User: The target is a VWFA domain-containing protein from Laurasiatheria: MSFLKDVINGAAADIIFLVDSSWSIRKEHFQLVREFLYDVIKSLAAGENDFRFALVWFNGSPHTEFLLNTYRSKQEVLSHVSNMSYTGGSNQTGKGLEYVMQNHLTEAARSRASDGVPQVIVVLTDGHLKDALALPSAELKSTDVKVFAIGVEDADEGALKEIASEPLNMHIFNLENFTHFMT

The starting minibinder is: SKYTEYKFKNASDKELIKKIREIVKAPDVEIRRFNYRGRTMFIFDVDGKKYAAVVKRKGNTTTLKIVLVYSSN

Predicted starting complex, target first:
């Protein structure tokens, strides 16, 4: 069962992926990121539900890949994440979180938060960031938004703990563990 | 994440700092003040844990939400 289903505990959620595309991730490991995204979305899409997905990637600046309302078909989302480009650059994870709050958790972005739909951010990063996390993390933790931190190989555990929602054991995972489950 | 919420009538930043020290039972705790995205935030460390106090002012009510940001343990 997807770890997200254990926490969401419902048939609806808005799920925003925040994906580290910095140089430290490296091109060959970014393929594992694509596979993770595919597998998680496919698992969440199984059965009767109303999950919507958005994706933001970041390096020195954040960029929206698609919005919560860009795709209605789960197959379209799966196709997109399978072919997502790796860009490289510096790691500005805090700017990425700020960007999601500003541009993806609003009614203008078609967030269903005002309808009581759970809001979830899934951050994929190695945590070797160039910016401060305390303020964006504090703002998110003052809300009902759930934040999962998925460590990409050699991840800085301190950074992941600062990002992720409590309890940490339910919101922090290592990407390598998911690739092992695939075999 | 979880938070503890406190409400005050028209509390200044100075009064809030005093209240934070009372709440965490640490009269000498270093509290760093920030203005982030139009809100006052206080960052402080107590017993190896990093906390934030997020301030919202609406009408005569000042709301202080204290959240755990990070724990070393």
């Amino acid at each position: 069962m997807s770890f997200l289903k254990d926490v969401i505990n419902g048939a609806a959620a808005d799920i925003i992926f925040l994906v580290d595309s910095s140089w430290s991730i490296r091109k060959e490991h970014f393929q594992l990121v694509r596979e993770f995204l595919y597998d998680v979305i496919k698992s969440l899409a199984a059965g009767e539900n109303d999950f919507r997905f958005a994706l933001v990637w970041f390096n020195g600046s954040p960029h929206t890949e698609f919005l919560l309302n860009t795709y209605r078909s789960k197959q379209e989302v799966l196709s997109h994440v399978s072919n997502m480009s790796y860009t490289g650059g510096s790691n500005q994870t805090g700017k990425g979180l700020e960007y999601v709050m500003q541009n993806h958790l609003t009614e203008a972005a078609r967030s269903r938060a005002s309808d009581g739909v759970p809001q979830v951010i899934v951050v994929l990063t190695d945590g070797h960031l160039k910016d401060a996390l305390a303020l964006p993390s504090a703002e998110l933790k003052s809300t009902d938004v759930k934040v999962f931190a998925i460590g990409v190989e050699d991840a800085d555990e301190g950074a992941l703990k600062e990002i992720a929602s409590e309890p940490l054991n339910m919101h922090i995972f290592n990407l390598e563990n998911f690739t092992h489950f695939m075999t | 994440s979880k938070y503890t919420e406190y409400k005050f009538k028209n509390a200044s930043d100075k009064e809030l700092i005093k209240k934070i020290r009372e709440i965490v039972k640490a009269p000498d705790v270093e509290i760093r003040r920030f203005n982030y995205r139009g809100r006052t935030m206080f960052i402080f460390d107590v017993d190896g844990k990093k906390y934030a106090a997020v301030v919202k002012r609406k009408g005569n009510t000042t709301t202080l939400k204290i959240v755990l940001v990070y724990s070393s343990n």

Model: All structures and outcomes here are computed, with each swap's effect inferred from a predicted interface and never measured.

User: The first round is p.Val29Ala, in a binder loop with no steady hold on the target. I'm worried it might wreck predicted binding. Should I be?

Model: No, the prediction is about the same. Ala29 makes no steady contact either, which probably explains it. The starting design remains the incumbent, the best so far.

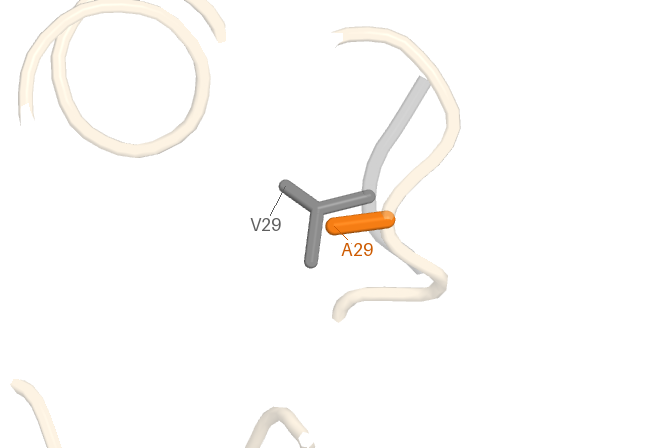
The binder's p.Val29Ala, with no target residue near enough to draw; close-ups show old side chains gray, new ones orange and target residues blue. The close-ups each come from a single predicted structure, whose polar contacts are dashed; the text counts only contacts that most of the models share.

User: Next come p.Ser1Tyr, p.Tyr36Leu and p.Val69Thr. Ser1 grazes the target's Glu166. Tyr36 hydrogen-bonds to target Glu98 and lies against it, Leu135, Pro136 and Glu139. Val69 touches target Ala138 and Glu162, with a backbone hydrogen bond to Lys141. What happens to predicted affinity?

Model: It drops sharply, and no reliable pose emerges. Leucine lacks tyrosine's broad ring and hydroxyl, a plausible cause, though any of the swaps could contribute.

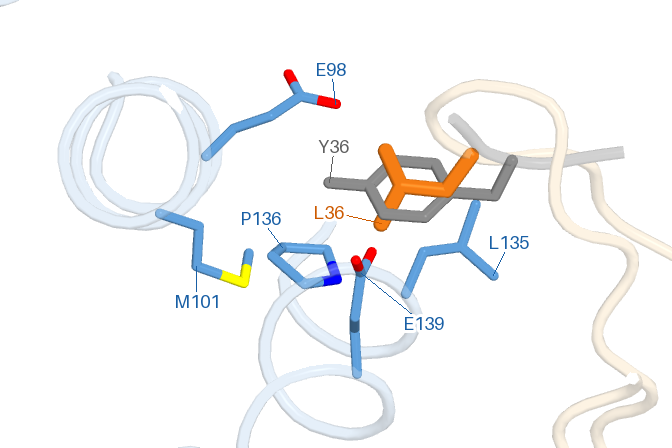
Here p.Tyr36Leu sits beside target Glu98, Leu135, Pro136 and Glu139.

User: Is predicted binding worse or better with p.Tyr3Thr, p.Leu68Asp and p.Tyr70Gln? Tyr3 has no steady partner, Leu68 brushes target Lys141 and Glu166, and Tyr70 rests on target Gly158, Lys161 and Glu162.

Model: Worse, and the binder's placement is uncertain. Aspartate is a poor strand former, and glutamine gives up an aromatic surface, so either might be responsible.

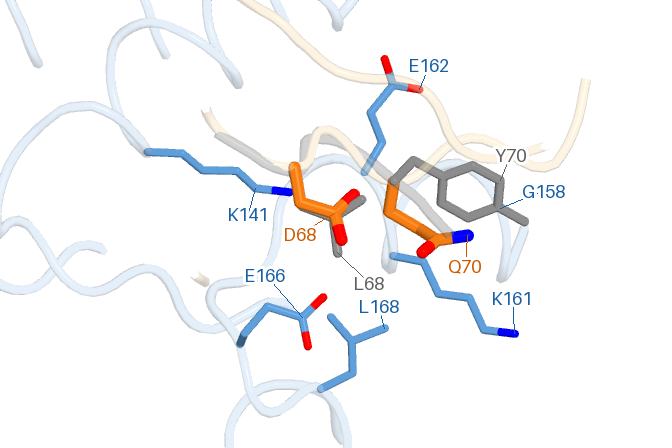
The swaps p.Tyr70Gln and p.Leu68Asp near target Lys141, Gly158, Lys161, Glu162 and Glu166.

User: Met41, on the binder's third strand, contacts target Leu135 and Glu139. Indicate whether p.Met41Ile raises, lowers or preserves predicted binding.

Model: It raises it in the prediction, making this the new incumbent. Ile41 touches only Leu135, while binder Arg37 gains contact with target Met101. A stiffer, beta-branched side chain probably suits both the strand and the greasy leucine opposite.

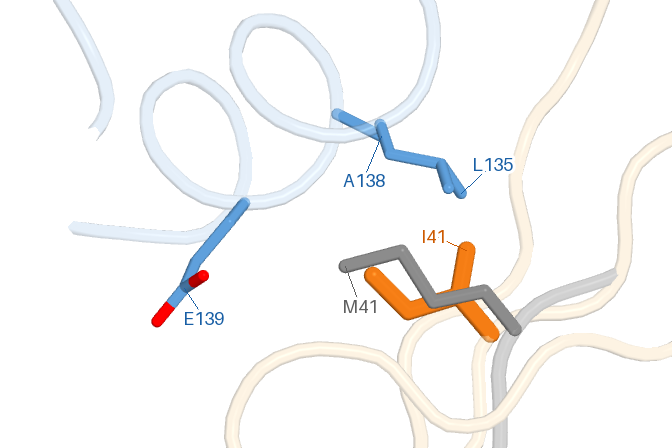
The swap p.Met41Ile facing target Leu135, Ala138 and Glu139.

User: Binder Arg37 now touches target Met101 and forms a salt bridge with Glu139. Tyr70 rests on just Gly158, and Asn73 has no steady partner. Is predicted binding preserved, improved or reduced after p.Arg37Gln, p.Tyr70Met and p.Asn73Asp?

Model: Greatly reduced, as modelled. Gln37 hydrogen-bonds to target Glu98, Met70 meets target Glu162, and Asp73 stays free. The lost salt bridge is a likely cost, though it isn't tested separately.

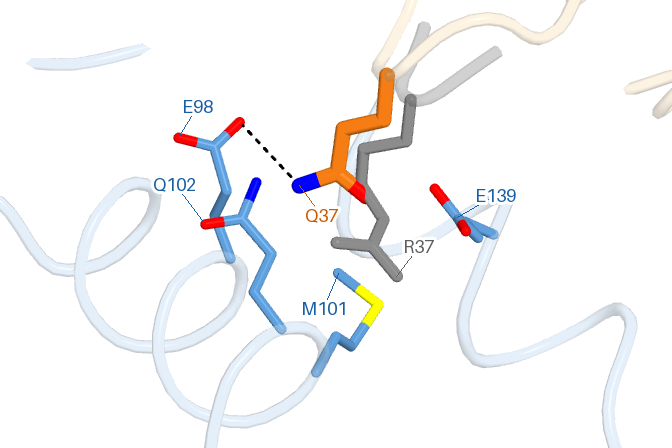
The swap p.Arg37Gln among target Glu98, Met101, Gln102 and Glu139.

User: Lys2, in the binder's opening loop, has no lasting target contact. Does p.Lys2Asn retain, exceed or fall short of the incumbent's predicted binding?

Model: It roughly retains that predicted binding and isn't adopted. Asn2 skims target Glu166 and binder Tyr3 settles on target Ser142, apparently too little to matter.

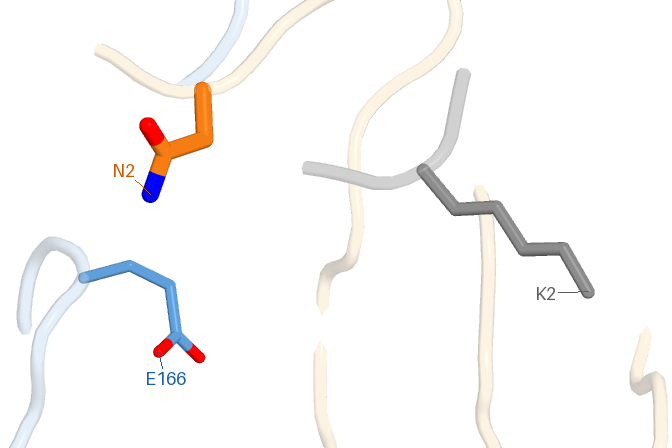
The swap p.Lys2Asn near target Glu166, with the old binder laid onto the new pose.

User: Tyr36 still spans target Glu98 to Glu139. Binder Lys65 touches target Ser142 and hydrogen-bonds to its backbone, and Val67 lies on target Lys141 and Ser142. Should I worry about p.Tyr36Trp, p.Lys65His and p.Val67Ile?

Model: Yes, binding is predicted to be far worse, with no dependable pose. Tryptophan and isoleucine may crowd the target's helix, or histidine may be too short to reach its backbone.

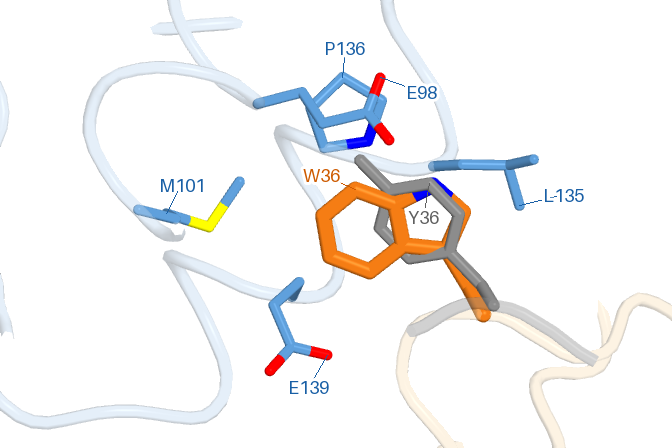
The swap p.Tyr36Trp beside target Glu98, Leu135, Pro136 and Glu139.

User: What does pairing p.Val29Ala with p.Tyr70Lys do to predicted affinity? Val29 is still unengaged, and Tyr70 is on target Gly158.

Model: It leaves the prediction about level. Ala29 stays unengaged, Lys70 only grazes target Glu162, and binder Val69 loses its backbone bond to target Lys141. The ring at 70 seems dispensable, but the incumbent stays.

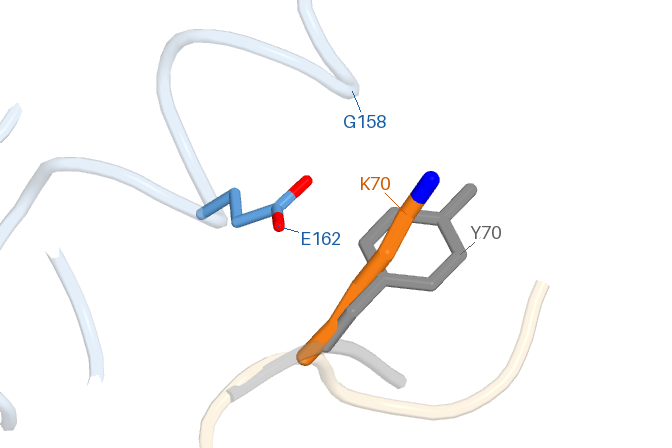
The swap p.Tyr70Lys near target Gly158 and Glu162.

User: Is predicted binding worse or better with p.Val54Ser, p.Val67Trp and p.Val69Ile? Val54 covers target Ala138 and Ser142, Val67 covers Lys141 and Ser142, and Val69 touches Glu162 and bonds to Lys141 through its backbone.

Model: Much worse, with no trustworthy placement. These valines probably form a low, flat surface against the target's helix, which a polar serine or a bulky tryptophan could spoil.

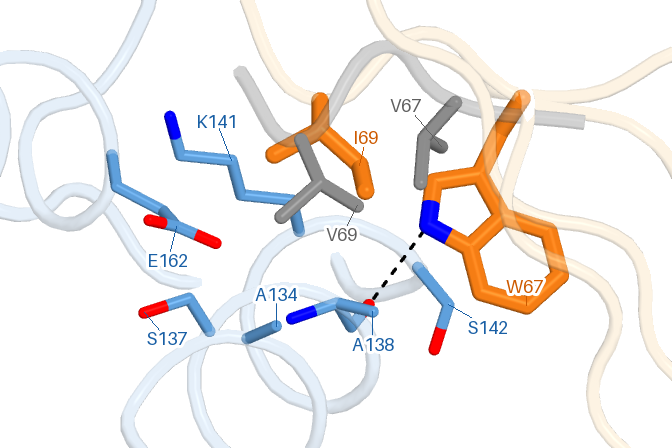
The swaps p.Val69Ile and p.Val67Trp opposite target Ala138, Lys141, Ser142 and Glu162.

User: Ile41 contacts target Leu135, and Lys65 holds the backbone of target Ser142. Do p.Ile41Met and p.Lys65Arg together raise, lower or preserve predicted binding?

Model: They lower it heavily in the model, which finds no convincing pose. Restoring methionine undoes an earlier gain, but the starting design has it too, so that may not explain the whole drop. Arginine's share is unknown.

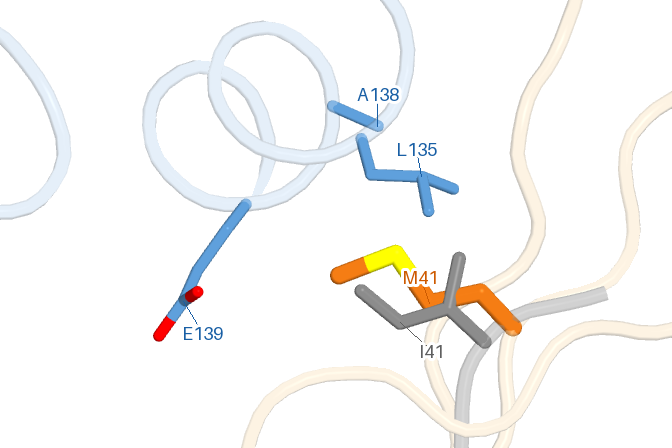
The swap p.Ile41Met facing target Leu135, Ala138 and Glu139.

User: Binder Lys50 forms a salt bridge with target Glu162 in the starting design but has no steady partner in the incumbent. Is predicted binding preserved, improved or reduced by p.Lys50Arg?

Model: Reduced, according to the prediction. Arg50 keeps the charge and also lacks a steady partner, so the contacts don't explain the loss.

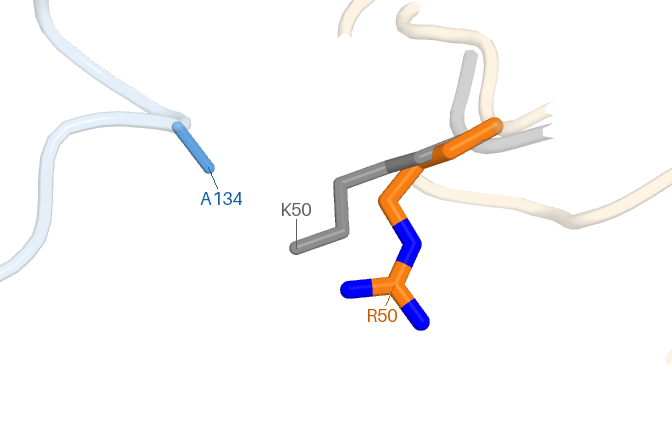
The swap p.Lys50Arg near target Ala134.

User: With Tyr70 resting on target Gly158, does p.Tyr70Lys alone retain, exceed or fall short of the incumbent's predicted binding?

Model: The prediction is about equal, so nothing is carried forward. Lys70 just brushes target Glu162. A loose approach between opposite charges may offset losing the ring.

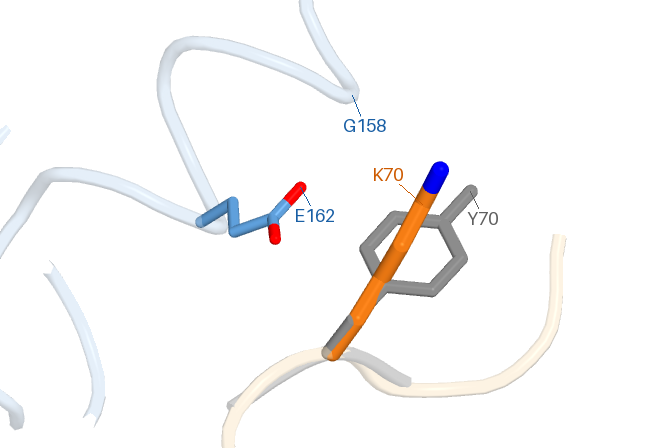
The lone swap p.Tyr70Lys beside target Gly158 and Glu162.

User: I'm uneasy about p.Lys65Met with p.Tyr70Glu, given their contacts with target Ser142 and Gly158 respectively. Should I be?

Model: Yes, binding is expected to weaken. Met65 touches Ser142 but cannot donate the hydrogen bond, which binder Lys56 now supplies. Binder Val69 loses its bond to target Lys141. Glu70 sits close to target Glu162, so repulsion is a reasonable suspect.

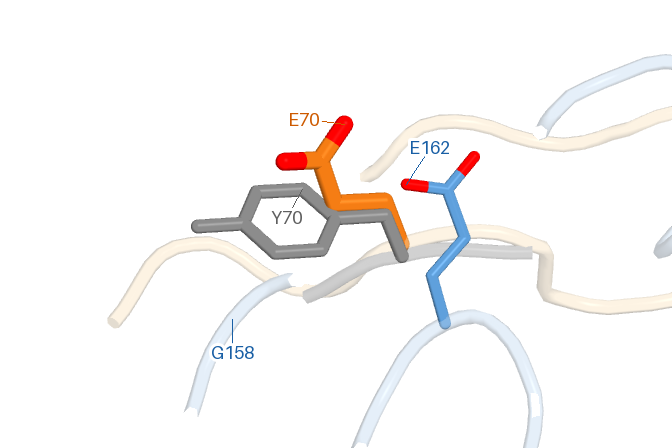
The swap p.Tyr70Glu near target Gly158 and Glu162.

User: Binder Phe34, Tyr36 and Ile41 all touch target Leu135, and Tyr36 also bonds to Glu98. What do p.Phe34Ile, p.Tyr36Arg and p.Ile41Tyr do to predicted affinity?

Model: They cut it steeply in the prediction, leaving the pose unresolved. Reshaping so much of the nonpolar cluster around Leu135 probably ruins the fit, though no single swap can be blamed.

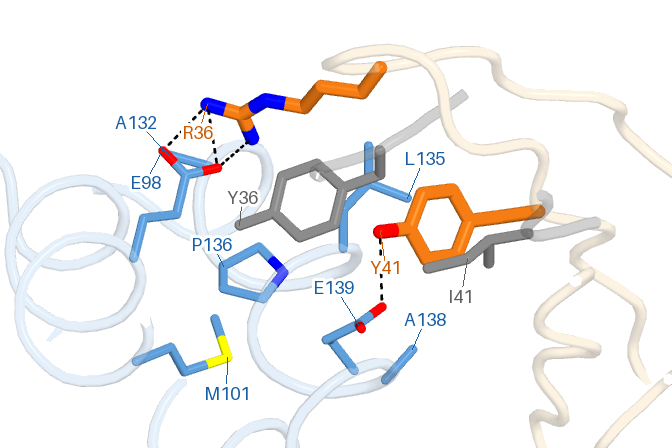
The swaps p.Tyr36Arg and p.Ile41Tyr around target Glu98, Leu135, Pro136 and Glu139.

User: Is predicted binding worse or better with p.Lys2Asn, p.Phe34His and p.Tyr70Lys? Lys2 is free, Phe34 is on target Leu135, and Tyr70 is on target Gly158.

Model: Better, and this becomes the incumbent. Asn2 meets target Lys141, His34 keeps a ring on Leu135, and Lys70 lies on Gly158 and Glu162. Binder Lys50 regains its salt bridge to Glu162 and Val67 reaches target Ala138, although Tyr36 loses its bond to Glu98. Asn2 and Lys70 are each neutral alone, so the gain may come from His34 or from the combination.

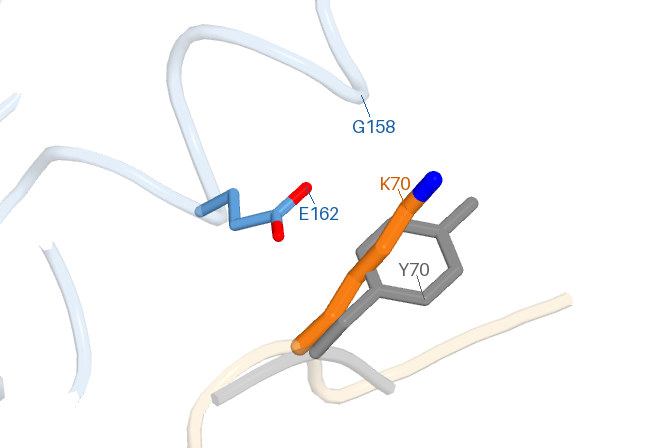
The swap p.Tyr70Lys with target Gly158 and Glu162.

User: His34 touches target Leu135, while Arg37 touches Met101 and pairs with Glu139. Indicate whether p.His34Trp with p.Arg37Pro raises, lowers or preserves predicted binding.

Model: It lowers the prediction drastically, and no credible pose remains. Proline removes the charge and constrains the loop, while tryptophan may be too large beside Leu135.

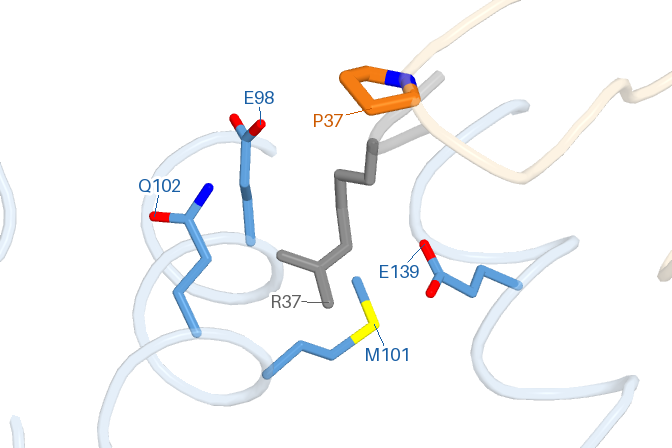
The swap p.Arg37Pro near target Glu98, Met101, Gln102 and Glu139, with the variant laid onto the earlier pose.

User: Binder Tyr3 now lies on target Ser142 and Thr143, Arg37 pairs with Glu139, and Ile41 touches Leu135. Is predicted binding preserved, improved or reduced following p.Tyr3Glu, p.Arg37Leu and p.Ile41Val?

Model: Reduced, as computed. Glu3 only skims target Lys141, Leu37 rests on target Glu98, Met101 and Gln102, and Val41 keeps Leu135. Binder Tyr36 recovers its bond to Glu98, while Val67 leaves Ala138. Nonpolar contact may be a poor substitute for the salt bridge, though the other swaps could also cost something.

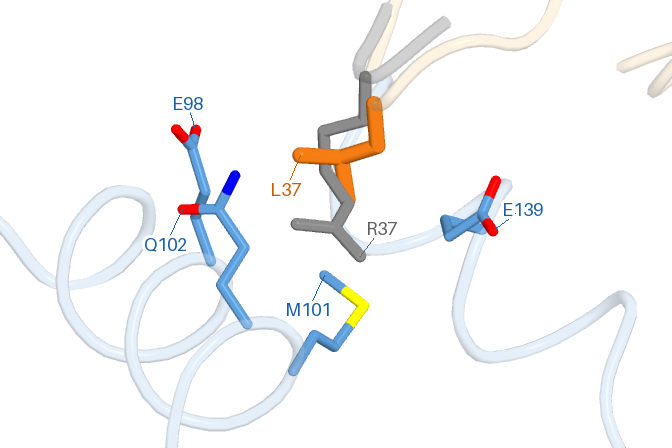
The swap p.Arg37Leu among target Glu98, Met101, Gln102 and Glu139.

User: Binder Arg39 forms a salt bridge with target Glu139, and Lys65 bonds to the backbone of target Ser142. Does p.Arg39Lys with p.Lys65Arg retain, exceed or fall short of the incumbent's predicted binding?

Model: It exceeds it in the prediction and takes over as incumbent. Both new residues keep the old interactions, binder Tyr3 gains a hydrogen bond to target Asp144, and Tyr36 regains Glu98. A subtle change in seating may be responsible. Arg65 also appears in a variant with a heavy predicted loss, so its effect may depend on its surroundings.

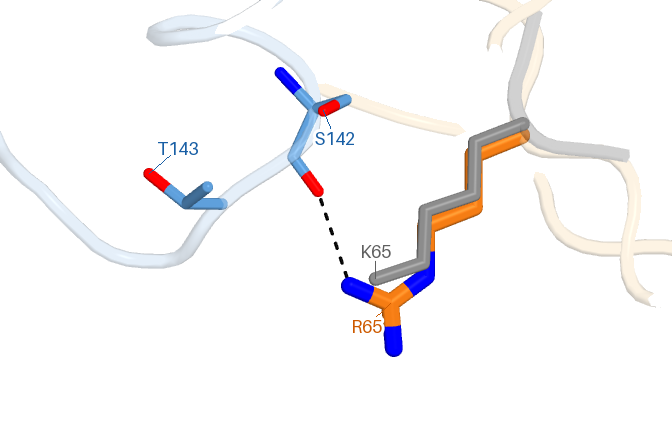
The swap p.Lys65Arg beside target Ser142 and Thr143.

User: Which design is best overall?

Model: This latest incumbent, carrying p.Lys2Asn, p.Phe34His, p.Arg39Lys, p.Met41Ile, p.Lys65Arg and p.Tyr70Lys. It has a confidently modelled interface and far better predicted binding than the start.

Its sequence is: SNYTEYKFKNASDKELIKKIREIVKAPDVEIRRHNYRGKTIFIFDVDGKKYAAVVKRKGNTTTLRIVLVKSSN

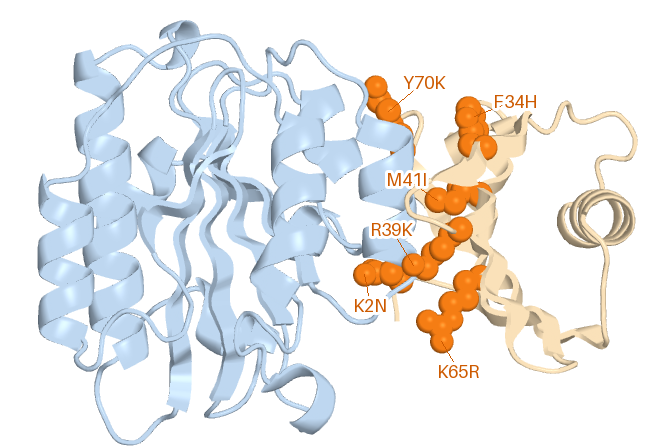
The final complex, with the target pale blue, the binder pale orange and side chains that differ from the start as orange spheres.

User: So what does this target want from a binder?

Model: The predictions favor a sheet laid against the target's helix from Leu135 to Ser142. Around Leu135 they favor binder His34, Tyr36, Ile41 and Ile43, with isoleucine at 41 the only gain traced to a single swap. Compact valines at binder positions 54, 67 and 69 cover target Ala138, Lys141 and Ser142.

Positive side chains suit the acidic rim: binder Arg37 and Lys39 at target Glu139, and Lys70 near Glu162. A long hydrogen-bond donor at binder position 65 reaches the backbone of target Ser142, while binder Asn2 and Tyr3 bond to target Glu166 and Asp144.

The predictions disfavor arginine at binder position 50. More tentatively, because these swaps come only in groups, they argue against replacing Tyr36, removing the charge at 37, adding tryptophan at 34 or 67, and placing an acid at 70 beside the target's Glu162.